The target is a dITP/XTP pyrophosphatase from Myxococcota: MSRRLVLATSNPHKVTELAVIVRAAGLPLTVCSARSLGPAPEVAEDQGSFEAHARLKALTIAEWLRSRGEPGTTLVLADDSGICVEALDGAPGVDSAYFAGPQADDAANNARLVAELNARGLDRSPAYYLCVLALTRVDGAPIAGADEAVRLFTGRWDGTVRTTPRGSGGFGYDPYFWPTGSDRSSAELPPAEKNALSHRGRATAQLLAALPAVLAC

The starting design is a 68-residue minibinder: MEEFTEEEEEIIYAYIYAYVLNQLEKGDFEETEEFLKKQLKREDYSEARKKFLRRLLKVLREERRKRR

Predicted structure:
Amino acid sequence: MSRRLVLATSNPHKVTELAVIVRAAGLPLTVCSARSLGPAPEVAEDQGSFEAHARLKALTIAEWLRSRGEPGTTLVLADDSGICVEALDGAPGVDSAYFAGPQADDAANNARLVAELNARGLDRSPAYYLCVLALTRVDGAPIAGADEAVRLFTGRWDGTVRTTPRGSGGFGYDPYFWPTGSDRSSAELPPAEKNALSHRGRATAQLLAALPAVLAC
Amino acid sequence: MEEFTEEEEEIIYAYIYAYVLNQLEKGDFEETEEFLKKQLKREDYSEARKKFLRRLLKVLREERRKRR
Repeated sequence: MSRRLVLATSNPHKVTELAVIVRAAGLPLTVCSARSLGPAPEVAEDQGSFEAHARLKALTIAEWLRSRGEPGTTLVLADDSGICVEALDGAPGVDSAYFAGPQADDAANNARLVAELNARGLDRSPAYYLCVLALTRVDGAPIAGADEAVRLFTGRWDGTVRTTPRGSGGFGYDPYFWPTGSDRSSAELPPAEKNALSHRGRATAQLLAALPAVLAC
Repeated sequence: MEEFTEEEEEIIYAYIYAYVLNQLEKGDFEETEEFLKKQLKREDYSEARKKFLRRLLKVLREERRKRR
């Protein structure tokens, strides 16, 4: 009968990971996905920023849960993340998952990244990964640590993208991304090290630190 | 006795380490250590919660030694 934390994601790995962390932290929350509770609405991916996307997803799912009679104290968490490349004026940014088109996979997206850099005569560019988490209550009451209904947590991972990939671990753009100060690509890092240093790990750790105060309200 | 698999323990450690790194970017070891010690004295925290906080302290102290 613990309070719910509902993730606005269809990715079962994200749900599993957060459930492990919440349990390990001794927090009285039950972690589940929105889709495990019913036919969750799709949220338009037409916003101009990671913050706006994450906020819209969280608020949309919270409103949907409210209309279905979910307790007002239930928490909703949404995320938006991607890679921003300086030489491409911040692209792909919010479009990272479909950089090479609506049906693009990782290979197609990376091929476009390489083509864009090559077209500019570059073999590398400064870049960063960004993750924004948005936390809200189903009833829209203020979240501890914010003056509004939505609290944001942001993690950033600086580095350099290169046109020549290295390593086979990770996913997405990882074979093409070298974290600042690393002689290895993010695809060469052990998973635990990547998770601790990454934009997502940093944002999630901020969330974990905030949750005790949020639950006290 | 609550146990985590080896994979789950790697996940937990990664987030503990990320937490410590975030705190060290904002403040110093002494401030963070004092905060965690105050949290450990709370009577309303579960044993699972206190165990987690002790792990945070352990990792914080290890990072202090590495950065000397």

The binder's first helix lies across a mostly helical target surface, from Val20 and Ile21 to Ala196, Arg202 and Ala209. Its N-terminal loop reaches target Arg23, and its third helix meets target Ala24 and Ala25. All structures and outcomes here come from computational models of the interface, not from measurement. Below, substituted residues are the binder's, and the residues they touch are the target's.

## Variant 1

Glu2 forms a salt bridge with Arg23, and Tyr15, in the first helix, packs against Ile21, Gly201 and Thr204. What does E2L+Y15E do?

Prediction: The variant is computed to be strongly unfavorable, with no reliable placement on the target. Losing a charge pair and putting a carboxylate in a largely nonpolar site could both contribute.

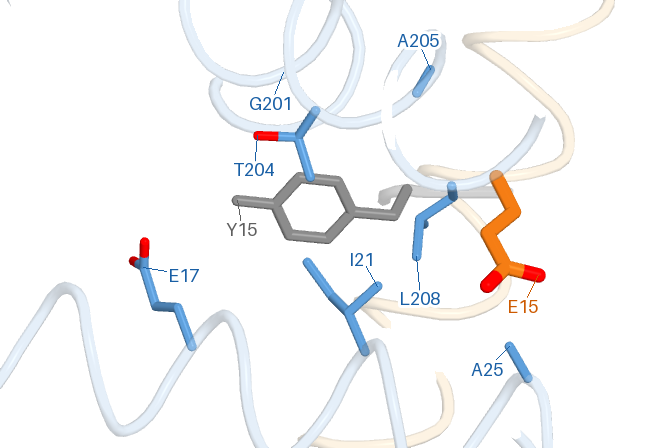
Y15E near target Ile21, Gly201 and Thr204, with the old side chain gray, the new one orange and target residues blue. Each close-up shows one of several predicted models, with close polar atoms joined by dashes; the discussion ignores those that don't recur across predictions.

## Variant 2

Phe4, in the N-terminal loop, rests on Val20, Arg23 and Ala24. How does F4L+Y15L fare, replacing this ring and that of Tyr15?

Prediction: The calculation strongly disfavors it and finds no dependable pose. Leucine is hydrophobic but may cover too little surface at either site.

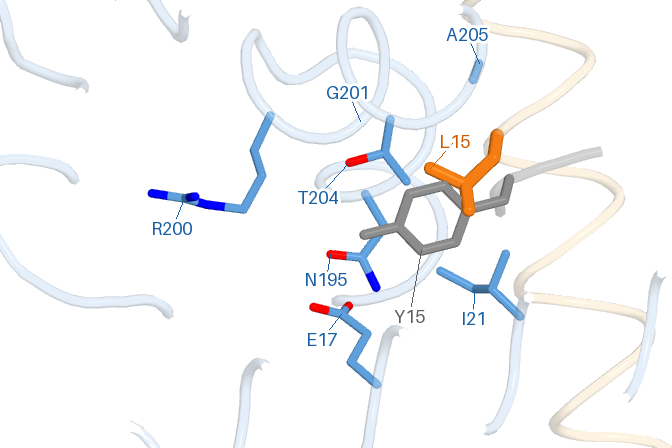
Y15L beside target Ile21, Gly201 and Thr204.

## Variant 3

Phe52, in the third helix, packs against Ala24 and Ala25. What follows from E2D+Y15E+F52L, which also alters the contacts with Arg23 and Ile21?

Prediction: Much worse binding is predicted, and the docking is uncertain. Y15E recurs from the first variant, making it a suspect without isolating it.

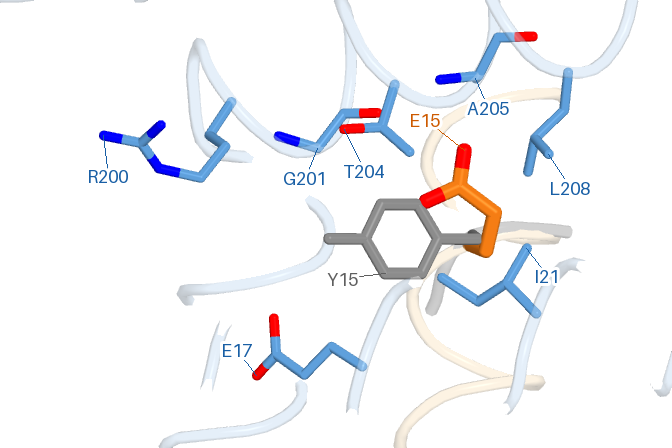
Y15E among target Ile21, Thr204 and Leu208.

## Variant 4

In the first helix, Ile11 touches Ile21 and Tyr17 touches Ala196. What is the effect of I11L+Y17R?

Prediction: This variant is predicted to bind better and becomes the best design so far, carrying both substitutions forward. Leu11 reaches Glu17 and Val20 as well as Ile21. Arg17 keeps Ala196 and forms a salt bridge with Glu193, while binder Ala14 gains contact with Ala192. Broader packing and charge pairing may each help.

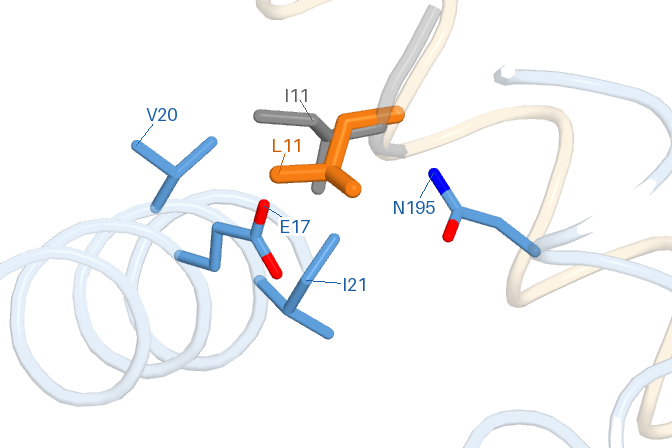
I11L with target Glu17, Val20 and Ile21.

## Variant 5

Glu3 only grazes Arg23, Phe4 covers Val20 and Ala24, and Arg17 pairs with Glu193. How does E3Y+F4E+R17N compare?

Prediction: It is heavily disfavored by the calculation, leaving no trustworthy pose. Glutamate probably suits the nonpolar patch poorly, and asparagine cannot form a salt bridge.

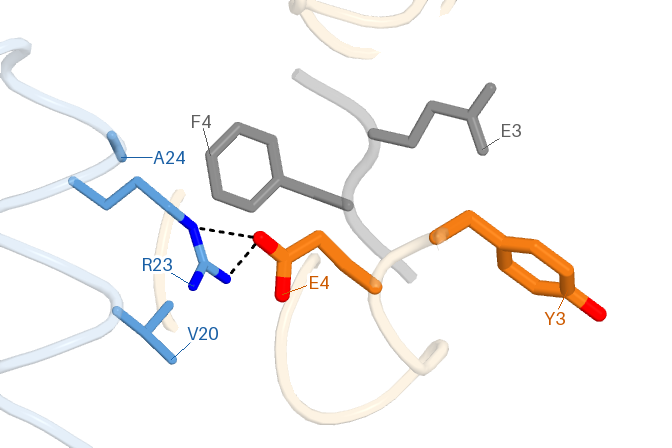
F4E+E3Y near target Val20, Arg23 and Ala24.

## Variant 6

Glu2 and Phe4 both contact Arg23. What happens with E2T+F4W?

Prediction: The pair is computed to be very unfavorable. Trp4 keeps phenylalanine's partners, but Thr2 hardly reaches Arg23. Binder Ile12 also loses contact with Ile21, and Arg17 loses its salt bridge. The missing charge or the bulkier ring may shift the first helix.

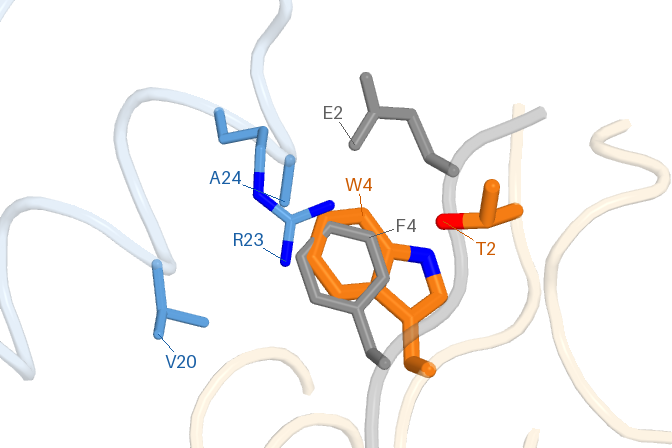
F4W+E2T beside target Val20, Arg23 and Ala24.

## Variant 7

Arg17 pairs with Glu193, and Glu25, further along the first helix, pairs with Arg202. What does R17Y+E25I do?

Prediction: The variant is predicted to bind far worse and cannot be placed with confidence. Both salt bridges become impossible. Since the starting design accommodated Tyr17, suspicion falls more on Ile25.

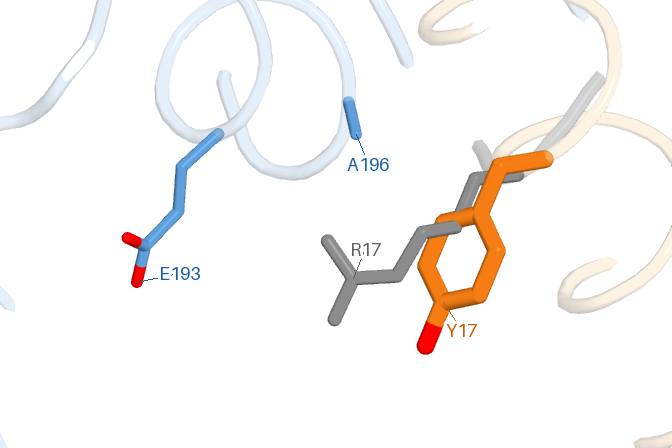
R17Y near target Glu193 and Ala196.

## Variant 8

Glu3 brushes Arg23, Phe4 lies over Val20 and Ala24, and Glu25 pairs with Arg202. How does E3H+F4L+E25M fare?

Prediction: The calculation disfavors it by a wide margin, with no clear binding arrangement. Reduced loop packing and an unpartnered Arg202 are plausible causes.

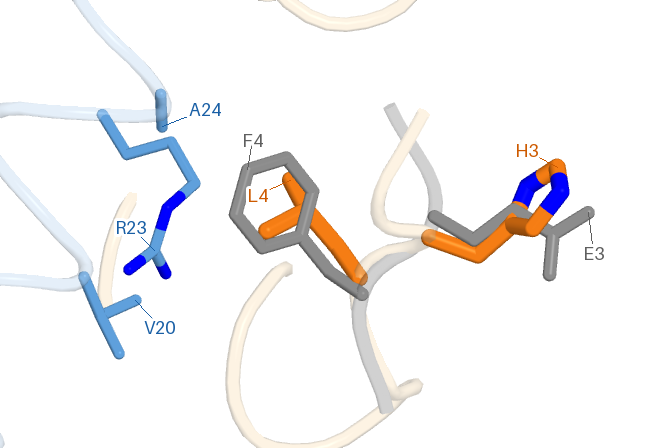
F4L+E3H by target Val20, Arg23 and Ala24.

## Variant 9

Phe4 rests on Val20 and Ala24, Tyr15 now reaches Leu208 too, and Arg49, in the third helix, hydrogen-bonds to the backbone of Ala25. What about F4Y+Y15S+R49F?

Prediction: The combination is computed to be highly unfavorable, and its pose is unresolved. Serine would leave much of the tyrosine site empty, and a phenylalanine side chain cannot donate that hydrogen bond.

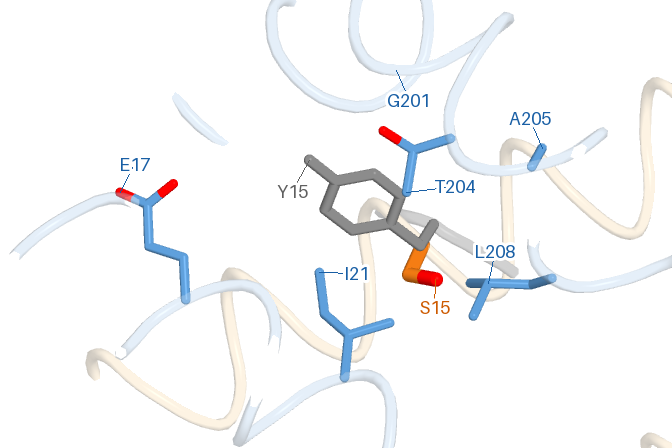
Y15S among target Ile21, Thr204 and Leu208.

## Variant 10

Leu11 packs against Glu17, Val20 and Ile21, while binder Arg17 meets Glu193 and Ala196. What does L11F+R17K change?

Prediction: Binding is predicted to be worse. Phe11 retains only target Glu17, and Lys17 touches Ala196 without the salt bridge. The rigid ring may fit less well, and lysine's shorter reach may matter.

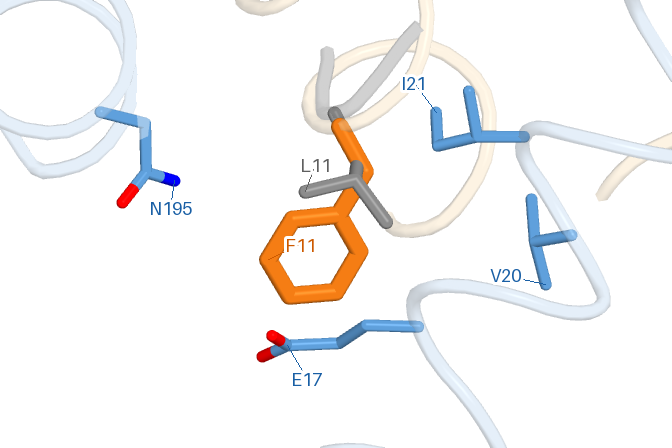
L11F with target Glu17, Val20 and Ile21.

## Variant 11

Tyr15 spans Ile21, Gly201, Thr204 and Leu208, and Phe52 covers Ala24 and Ala25. How does Y15F+F52L compare?

Prediction: It is strongly disfavored by the calculation. Phe15 keeps its partners except Leu208, whereas Leu52 only skims Ala24. Lost packing at position 52 is a likely cause, though the missing hydroxyl may also count.

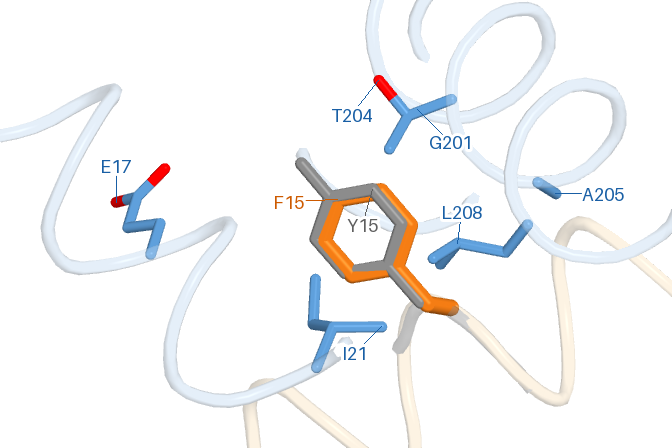
Y15F beside target Ile21, Thr204 and Leu208.

## Variant 12

Leu11 packs on Val20 and Ile21, Asn22 hydrogen-bonds to the side chain and backbone of Arg202, and Arg49 bonds to Ala25. What follows from L11A+N22E+R49E?

Prediction: Far worse binding is expected, and no convincing pose emerges. Alanine offers little packing, and neither glutamate side chain can donate a hydrogen bond to a backbone carbonyl, which may explain the result.

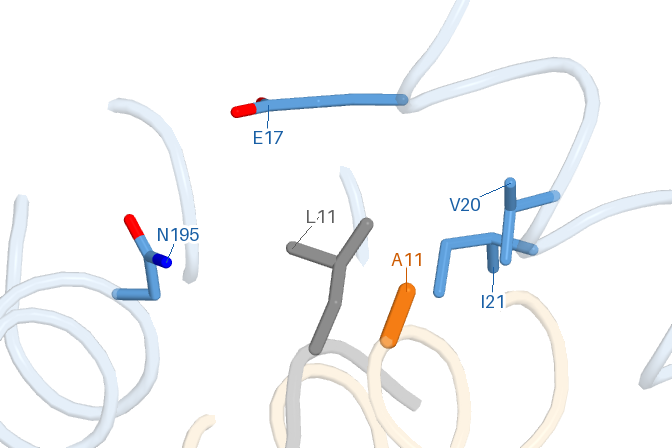
L11A near target Val20 and Ile21, with the variant laid onto the earlier design's pose.

## Variant 13

Glu2 and Glu8 both form salt bridges with Arg23, Glu8 also touches Val20, and Arg49 bonds to Ala25. What is the effect of E2A+E8V+R49M?

Prediction: This set is computed to be sharply unfavorable, with the binder's position left in doubt. Nonpolar side chains cannot reproduce these polar links, which probably help anchor the binder.

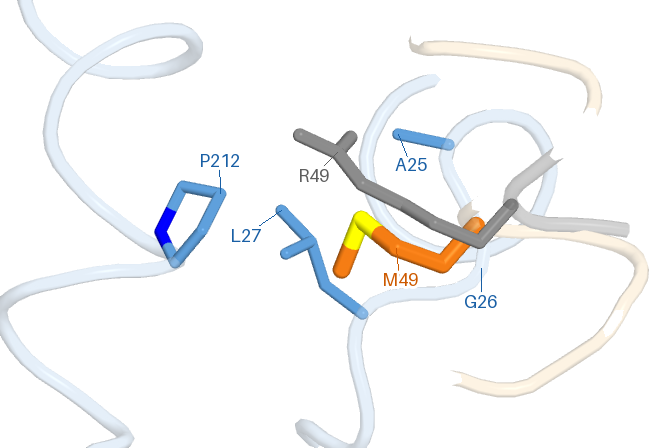
R49M near target Ala25, Gly26 and Leu27.

## Variant 14

Ala48, in the third helix, lightly touches Ala24 and Gly26. Lys38, in the second helix, and the terminal Arg68 make no lasting target contact. How does K38R+A48Q+R68Q fare?

Prediction: The calculation favors it, and it becomes the best design so far with all three substitutions. Gln48 packs against Ala24 and Gly26 and hydrogen-bonds to the backbone of Ala24. Arg38 and Gln68 still lack steady contacts, so Gln48 is the likeliest contributor, although it is not tested alone.

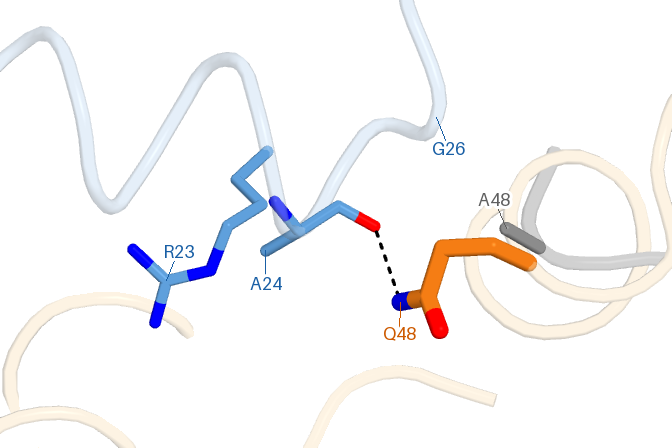
A48Q with target Arg23, Ala24 and Gly26.

## Variant 15

Leu21, in the first helix, just reaches Leu197, and Ser46, in a loop, grazes Gly26. What does L21M+S46Q do?

Prediction: The variant is predicted to bind worse. Neither new side chain holds a steady target contact, but such marginal losses do little to explain the outcome.

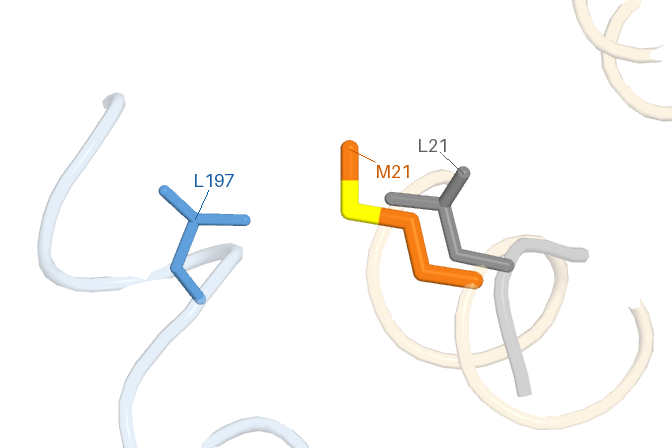
L21M near target Leu197.

## What the predictions favor

The best design overall is variant 14, carrying I11L+Y17R+K38R+A48Q+R68Q. It is predicted to bind better than the starting design, with a confidently modelled interface.

Its sequence is: MEEFTEEEEELIYAYIRAYVLNQLEKGDFEETEEFLKRQLKREDYSEQRKKFLRRLLKVLREERRKRQ

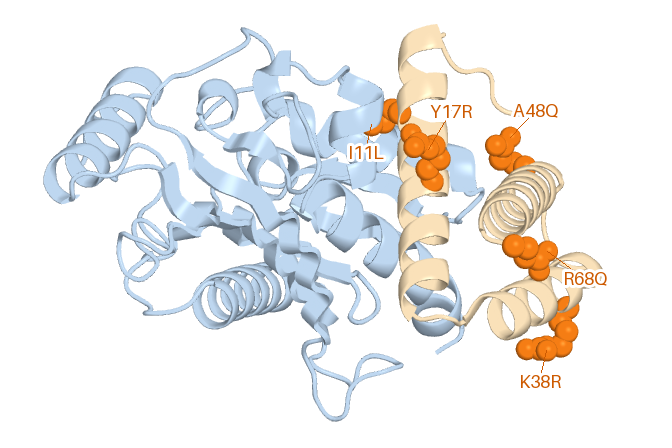
The whole final complex, with the target pale blue, the binder pale orange and side chains that differ from the start as orange spheres.

Because every variant changes several residues, preferences at single positions remain inferences. The predictions favor hydrophobic cover over the target's Val20, Ile21, Ala24 and Ala25, supplied by binder Phe4, Leu11, Ile12, Tyr15 and Phe52. Small binder Ala14 and Ala18 sit against target Ala196, and binder Tyr19 meets target Ala209.

Around this core, the favored design has acidic side chains at binder positions 2 and 8 for target Arg23, and at 25 for target Arg202. Binder Gln48 and Arg49 supply hydrogen bonds to the backbone of target Ala24 and Ala25. Binder Arg17 packs on target Ala196, but its salt bridge and the hydrogen bonds of binder Asn22 are absent from the final model, so they look less dependable.

The predictions argue against shrinking or charging the aromatic residues at binder positions 4, 15 and 52, and against replacing the polar anchors with nonpolar groups. Extra bulk is no sure remedy either, since the variants containing Trp4 or Phe11 are also disfavored.